# Designing a nanobody against a BamE domain-containing protein

The target was an outer membrane protein assembly factor BamE domain-containing protein from Verrucomicrobiota.

Target sequence: MMKAGRLQCVWLALGALLFSCTGERLTPANVDQVTEGMSKKQVESILGPPTSVETKDFMLLKRTTYVYRQSNGTVTVLFKDDKVAAKSSTLPPK

Starting nanobody, numbered sequentially along the chain: QVKLEESGGGLVQAGGSLRLSCAASGSTSRLFLMGWFRQAPGKEREFVADIFMSSGKPYYADSVKGRFTIYRDNYKNTVYLQMNSLKPEDTAVYYCNALLTDSPDDYWGQGTQVTVSS

This is the structural model for those sequences.
Amino acid sequence: MMKAGRLQCVWLALGALLFSCTGERLTPANVDQVTEGMSKKQVESILGPPTSVETKDFMLLKRTTYVYRQSNGTVTVLFKDDKVAAKSSTLPPK
Amino acid sequence: QVKLEESGGGLVQAGGSLRLSCAASGSTSRLFLMGWFRQAPGKEREFVADIFMSSGKPYYADSVKGRFTIYRDNYKNTVYLQMNSLKPEDTAVYYCNALLTDSPDDYWGQGTQVTVSS
């Protein structure tokens, strides 16, 4: 059974509408699934939408940084030319 | 709060070498990525090379591969850019750049001038 996590928006009303809350998908296991070369859409499908995004479009390098902030840690995913180049996490291990 | 201090720029003849240094101070425990950009007069700032501080994995712009080498010293929180076989088109102000974990924002140095005479 998944632990309750943050209670931001997991309630299902009548119907088939599912909402993905930021905190539910940001787990150490899901962070481990993020690998070099993944697209932004792939990362968002694994981790959910980021807390903040910055894109810098320099000559010879487009760089995007996703930051995911939770009360127990932060995950940073760096993209070069729209592909994952690195990640860093301070989430506690399970 | 990271402060970046570049050094090692100067005037050199084509074919020569220079080594740039960028020392980081302040909240350096969160250093994620450090690197170099350059800007020639009338041009946009362009990427040169960067290095991930934890892995030491470098990445280079195509125009500098084989001529420039980036490396780091995590004890000193410093990155170096060894520039060999310099060409007049390498003339620019070279800026150190750092990205920390936990922030999408960059930190920049004030720049160091590199001038390569033909």

All structures and binding effects described here came from computation rather than measurement.

## Design 1: F32L/Y59N/L99S/T101I

The binder's F32, in CDR1, lay across target T76, L78, A86, K87 and S88, and its Y59 rested against target K80. In CDR3, L99 grazed target R63, T65 and L78, and T101 grazed T76 and S88.

Together, these replacements sharply lowered predicted affinity, and the starting nanobody remained the current lead. The variant could not be placed reliably on the target. Shrinking F32, Y59 and L99 may have removed too much contact surface, though no single replacement could be blamed.

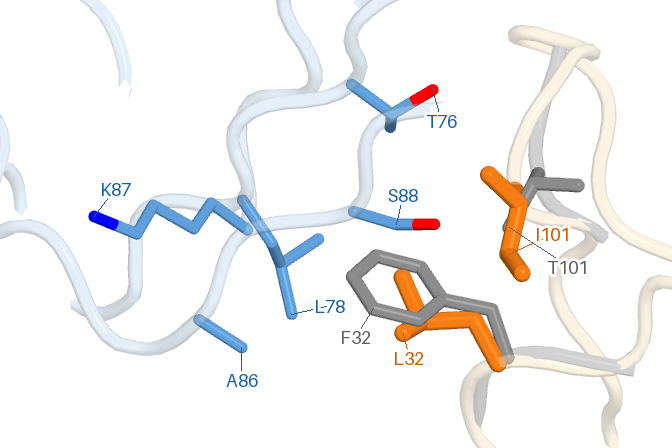
F32L and T101I overlaid on the earlier pose near target T76, L78, A86, K87 and S88, with old side chains gray, new ones orange and target residues blue. Dashes in these pictures mark polar contacts in a single prediction; the discussion ignores those that don't recur across predictions.

## Design 2: D102G

In CDR3, D102 touched target T74 and hydrogen-bonded through its backbone to target R69.

The predicted effect of D102G on binding was positive, making this the current lead. G102 kept the R69 bond and added a backbone bond to target T76, while the T74 contact disappeared and binder P104 lost touch with target T65. Having no side chain, glycine probably let the loop settle against the target's strands.

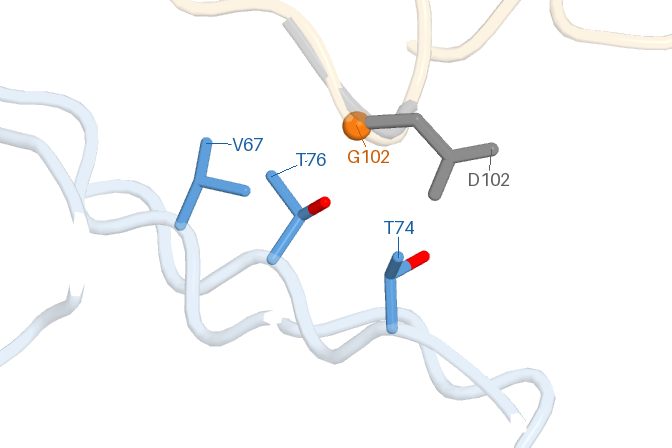
D102G beside target V67, T74 and T76.

## Design 3: F32Y

This replacement added a hydroxyl to the binder ring that covered target T76, L78, A86, K87 and S88.

According to the prediction, the variant bound far worse than the current lead and was dropped. Y32 kept T76 and S88 but lost L78, A86 and K87. A new backbone bond from binder R45 to target M59, and closer contact between binder L99 and target L78, did not compensate. The site probably had no room or suitable partner for the hydroxyl.

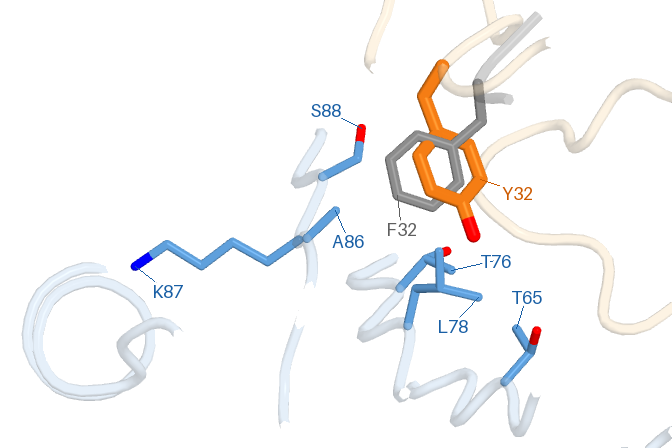
F32Y among target T76, L78, A86, K87 and S88.

## Design 4: L33V/G102D

Binder L33, in CDR1, lightly touched target R63 and L78, while G102 made backbone bonds to target R69 and T76.

The calculation placed this pair below the current lead, which stayed. V33 only brushed L78, and D102 kept just the R69 bond, although binder T101 picked up a backbone bond to T76 and contact with target S88. Undoing the favorable glycine was a likely cost, and the shorter valine may have added to it.

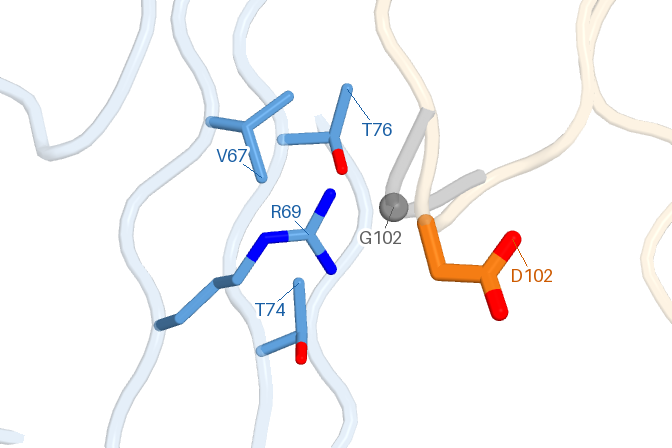
G102D beside target V67, R69, T74 and T76.

## Design 5: F52N/L100R/G102D/P104S

Binder F52, in CDR2, covered target L78, K80, A85 and A86. In CDR3, L100 had no steady partner, G102 bonded to target R69 and T76, and P104 sat against target E54.

This combination lowered predicted affinity and was not kept. N52 merely grazed A86, R100 found no steady partner, and S104 still met E54. The T76 bond again passed from binder position 102 to T101, and binder N97 lost its hydrogen bond to target R63. Losing the glycine and putting a small polar residue over a largely nonpolar patch were both plausible costs.

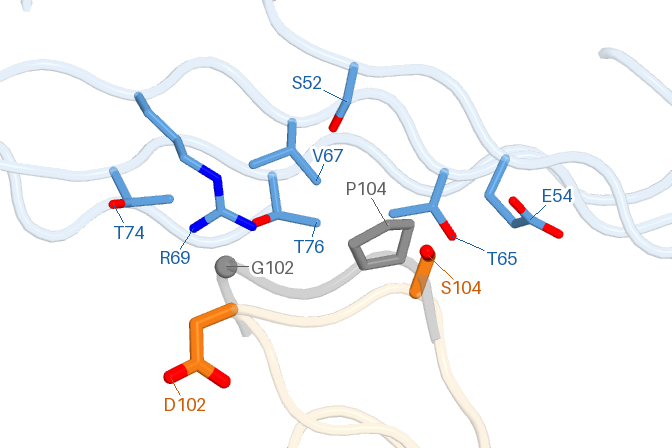
P104S and G102D near target E54, T65, V67, R69 and T76.

## Design 6: Y59M/L99I

Binder Y59 leaned on target K80, while L99 only skimmed target R63, T65 and L78.

The modelled effect on binding was positive, and both replacements entered the current lead. Binder M59 preserved the K80 contact, and I99 now pressed against R63 and L78. Isoleucine branches closer to the backbone than leucine and may have filled this space better, but the two replacements were not tested separately.

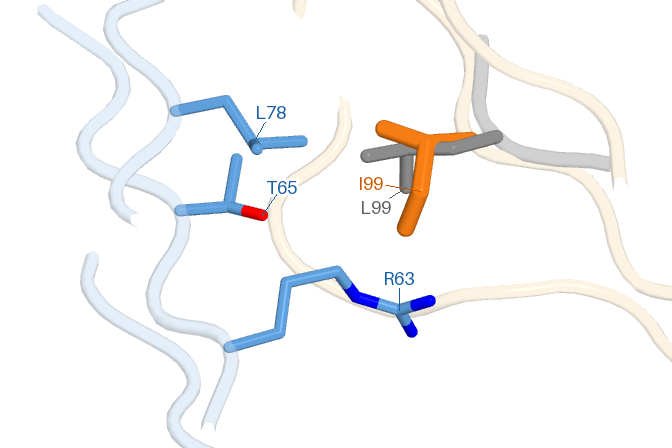
L99I beside target R63, T65 and L78.

## Design 7: D50F/I99F

In CDR2, D50 formed a salt bridge with target K80, and binder I99 sat against target R63 and L78.

The variant was predicted to bind far worse than the current lead and was discarded. No dependable binding arrangement emerged. Phenylalanine at position 50 could not pair with the lysine's charge, and either new ring may have crowded the interface.

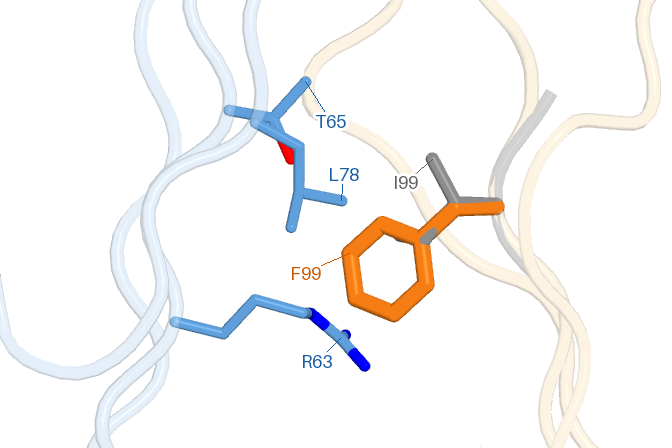
I99F overlaid on the earlier pose near target R63, T65 and L78.

## Design 8: D50W/K57Y/T101H/S103V

Binder D50 and K57 formed salt bridges with target K80 and E36, respectively. In CDR3, T101 brushed target T76 and S88, and S103 brushed T65 and V67.

The prediction put this set far below the current lead, so none of it was carried forward. Its position on the target was uncertain. Both charge pairs were removed and considerable bulk was added, and either change could have contributed.

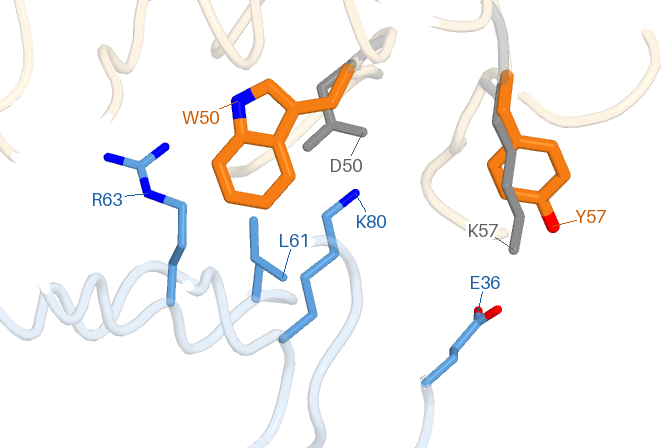
K57Y and D50W overlaid on the earlier pose near target E36, L61, R63 and K80.

## Design 9: F32Y

Tyrosine was now tried with binder M59 and I99 in place, where F32 still spanned target T76, L78, A86, K87 and S88.

F32Y again cut predicted affinity sharply, leaving the current lead unchanged. This time no credible bound structure was found. The same result in two backgrounds suggested that the site itself disfavored the hydroxyl.

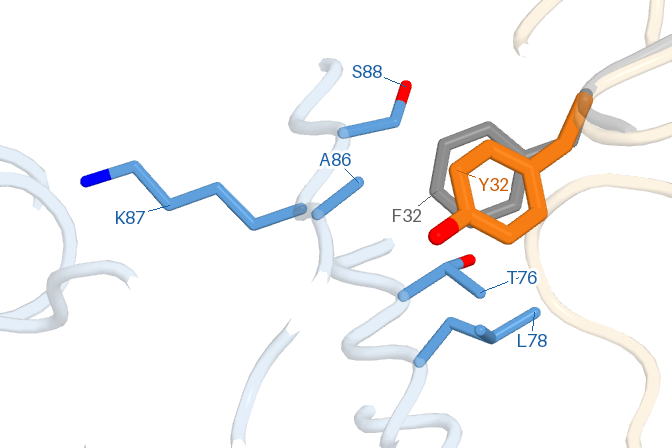
F32Y overlaid on the earlier pose near target T76, L78, A86, K87 and S88.

## Design 10: D50E/F52L/N97Y/P104E

Binder D50 paired with target K80, and F52 covered target L78, K80, A85 and A86. In CDR3, N97 hydrogen-bonded to target R63, and P104 rested on target S52 and V67.

The computed effect on binding was strongly negative, and the design was set aside. Its placement was too uncertain to read contacts from. E50 kept the negative charge, so other causes seemed likelier, such as its extra length, the bulk of Y97, or the acidic E104 near target E54.

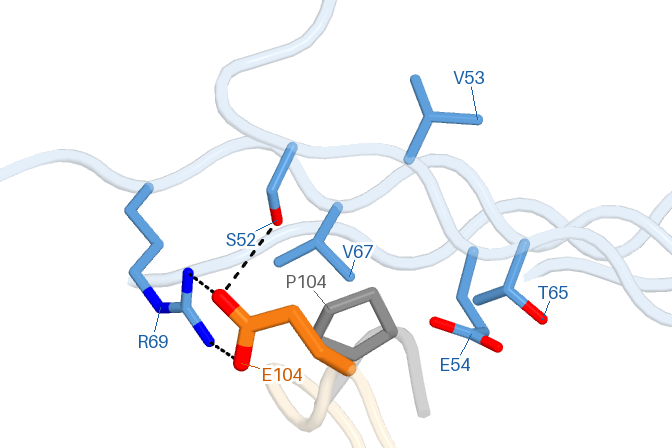
P104E near target S52, E54, T65 and V67.

## Design 11: F32Y/D50Q/I99L/D105H

Binder F32 occupied its patch around target L78 and A86, D50 paired with target K80, and I99 met target R63 and L78. D105, in CDR3, sat near the similarly charged target E54.

By the prediction, this variant bound far worse than the current lead, which was retained. There was no trustworthy complex to inspect. F32Y alone had been enough for such a drop, so any benefit from easing the repulsion with E54 would probably have been hidden.

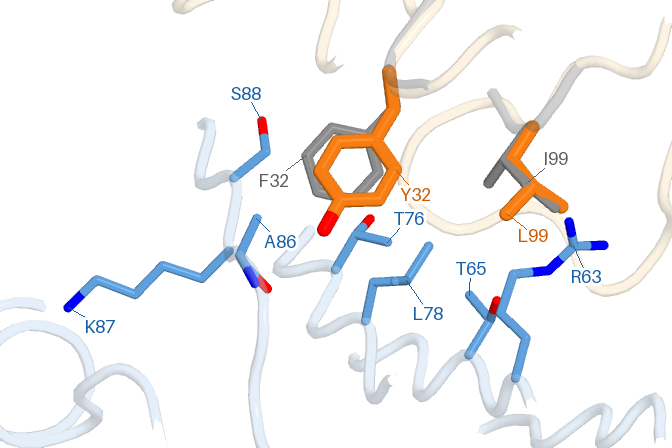
F32Y and I99L overlaid on the earlier pose near target R63, T76, L78, A86 and S88.

## Design 12: F32L/F52I/M59P/N97F

Binder F32 and F52 both contacted target L78 and A86, among other residues. Binder M59 lay against target K80, and N97 bonded to target R63.

The calculation ranked this design far below the current lead, and it went no further. Its binding position was unresolved. Possible causes included the loss of the ring at position 32, a proline distorting the binder's strand, and F97 being unable to replace the hydrogen bond.

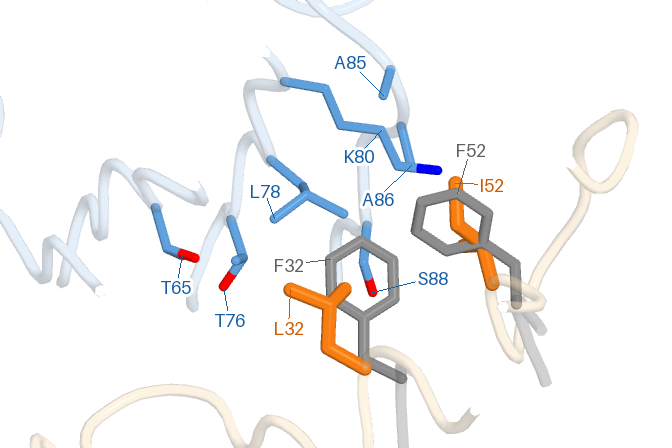
F32L and F52I near target T76, L78, K80, A85, A86 and S88.

## Design 13: F32L/L33S/F52H/P104Y

Binder F32, L33 and F52 all converged on target L78, while P104 touched target S52 and V67.

These replacements greatly reduced predicted affinity and were not adopted. Again, no convincing complex formed in the model. Smaller or more polar side chains probably weakened the hydrophobic cover over L78, and Y104 may also have reshaped CDR3.

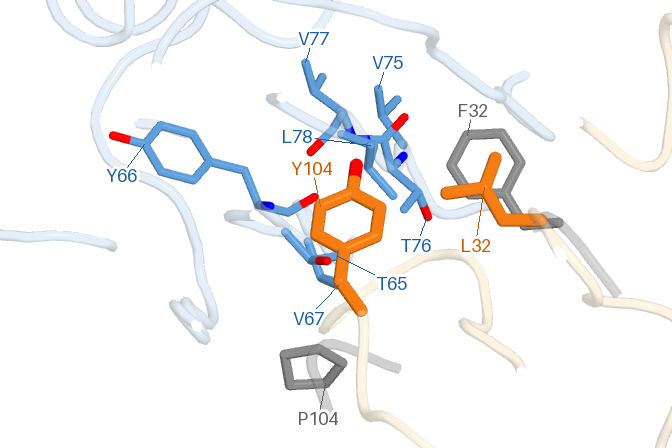
P104Y and F32L overlaid on the earlier pose near target T65, V67, T76 and L78.

## Design 14: L33Y/M34V/F52I/T101E

Binder L33 touched target L78, and its neighbor M34 had no steady target contact. F52 covered target L78, K80, A85 and A86, while T101 grazed target T76 and S88.

The predicted effect on binding was positive, and this became the current lead. Y33 reached both R63 and L78 on the target, E101 lay against S88 and hydrogen-bonded to it, and binder P104 regained target T65. Meanwhile, I52 kept only A86, binder I99 lost L78, and V34 still had no steady partner. The larger Y33 may have taken over coverage of L78, but credit belonged to the set as a whole.

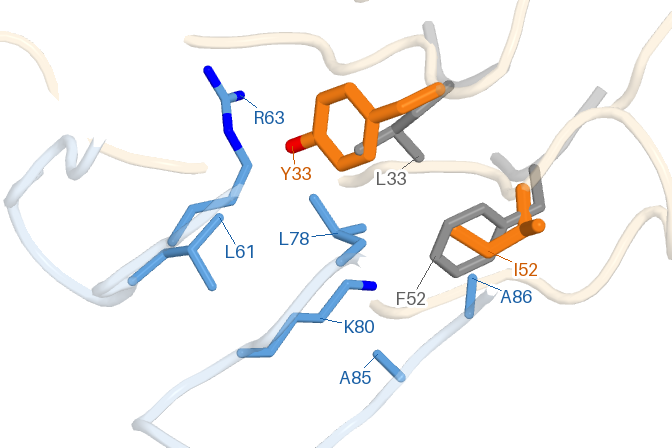
F52I and L33Y near target L61, R63, L78, K80, A85 and A86.

## Design 15: Y33R

The ring of binder Y33 lay against target R63 and L78.

The Y33R variant was predicted to bind far worse than the current lead and was rejected. It could not be positioned with any certainty. Arginine probably brought a positive charge too close to target R63 and K80 while giving L78 a poorer nonpolar partner.

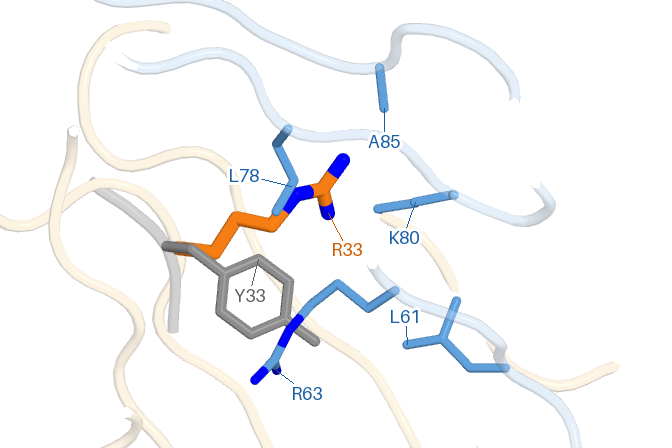
Y33R overlaid on the earlier pose near target R63, L78 and K80.

## Design 16: K57W/E101S

Binder K57 formed a salt bridge with target E36, and E101 hydrogen-bonded to target S88.

The prediction placed this pair about level with the current lead, which stayed. W57 had no steady partner, and S101 only brushed target T76 and S88. Binder R45 gained a backbone bond to target M59, while P104 lost target T65. Neither the salt bridge nor the S88 bond appeared essential, although the new backbone bond may have offset their loss.

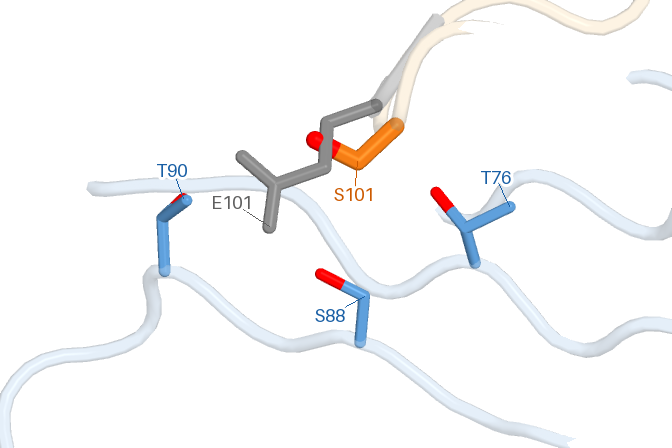
E101S near target T76, S88 and T90.

## Design 17: M59Y/S103L

Binder M59 rested on target K80, and S103 lightly touched target T65, V67 and R69.

These replacements left predicted affinity about the same and were not kept. Y59 only grazed K80, L103 stayed as loosely engaged as the serine, and binder P104 lost target T65. Tolerance of tyrosine here hinted that L99I had mattered more than Y59M in design 6, without proving it.

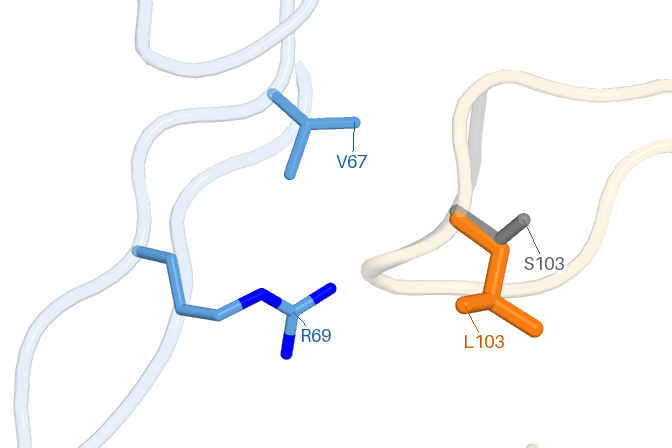
S103L beside target V67 and R69.

## Design 18: K57N

This replacement removed only the charge pair between binder K57 and target E36.

The computed effect on binding was roughly neutral, so the current lead kept its lysine. N57 made only slight contact with E36. In agreement with design 16, the salt bridge seemed to add little, perhaps because water competed for both charges.

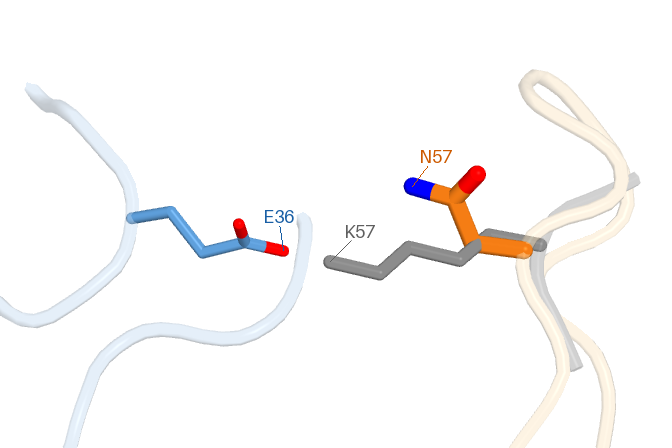
K57N beside target E36.

## What the predictions favor against this target

Design 14 was the best overall, with far better predicted binding than the start and a confidently modelled interface. It carried L33Y/M34V/F52I/Y59M/L99I/T101E/D102G.

Final sequence: QVKLEESGGGLVQAGGSLRLSCAASGSTSRLFYVGWFRQAPGKEREFVADIIMSSGKPMYADSVKGRFTIYRDNYKNTVYLQMNSLKPEDTAVYYCNAILEGSPDDYWGQGTQVTVSS

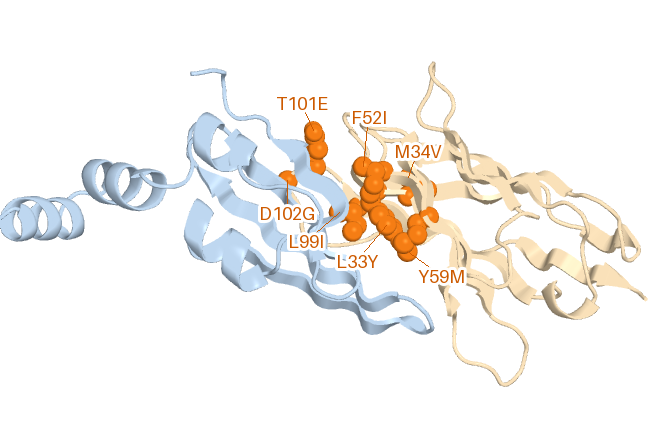
The whole final complex, with the target pale blue, the binder pale orange and side chains that differ from the start as orange spheres.

The predictions favored phenylalanine at binder position 32, covering target T76, L78, A86, K87 and S88. They also favored glycine at 102, with backbone bonds to target R69 and T76. Around target R63 and L78, the best design used an uncharged ring at 33 and a branched hydrophobic residue at 99, though both arrived alongside other replacements.

Binder D50, paired with target K80, and N97, bonded to target R63, looked worth keeping. Every design that replaced either fared far worse, but always with other changes present. Binder positions 57, 59, 101 and 103 allowed some variety, and position 52 did not need a ring once Y33 and its companions were in place.

Other contacts were never varied, so their importance remained untested. Framework residues F37, E44, E46, F47 and W108 held the target's F58 to L61 stretch, and binder D106 formed salt bridges with target K56 and R63.

The predictions argued most clearly against tyrosine at binder position 32, arginine at 33 and aspartate at 102. More tentatively, they disfavored leucine at 32, bulky rings at 50 or 97, and thinning the nonpolar cover over target L78.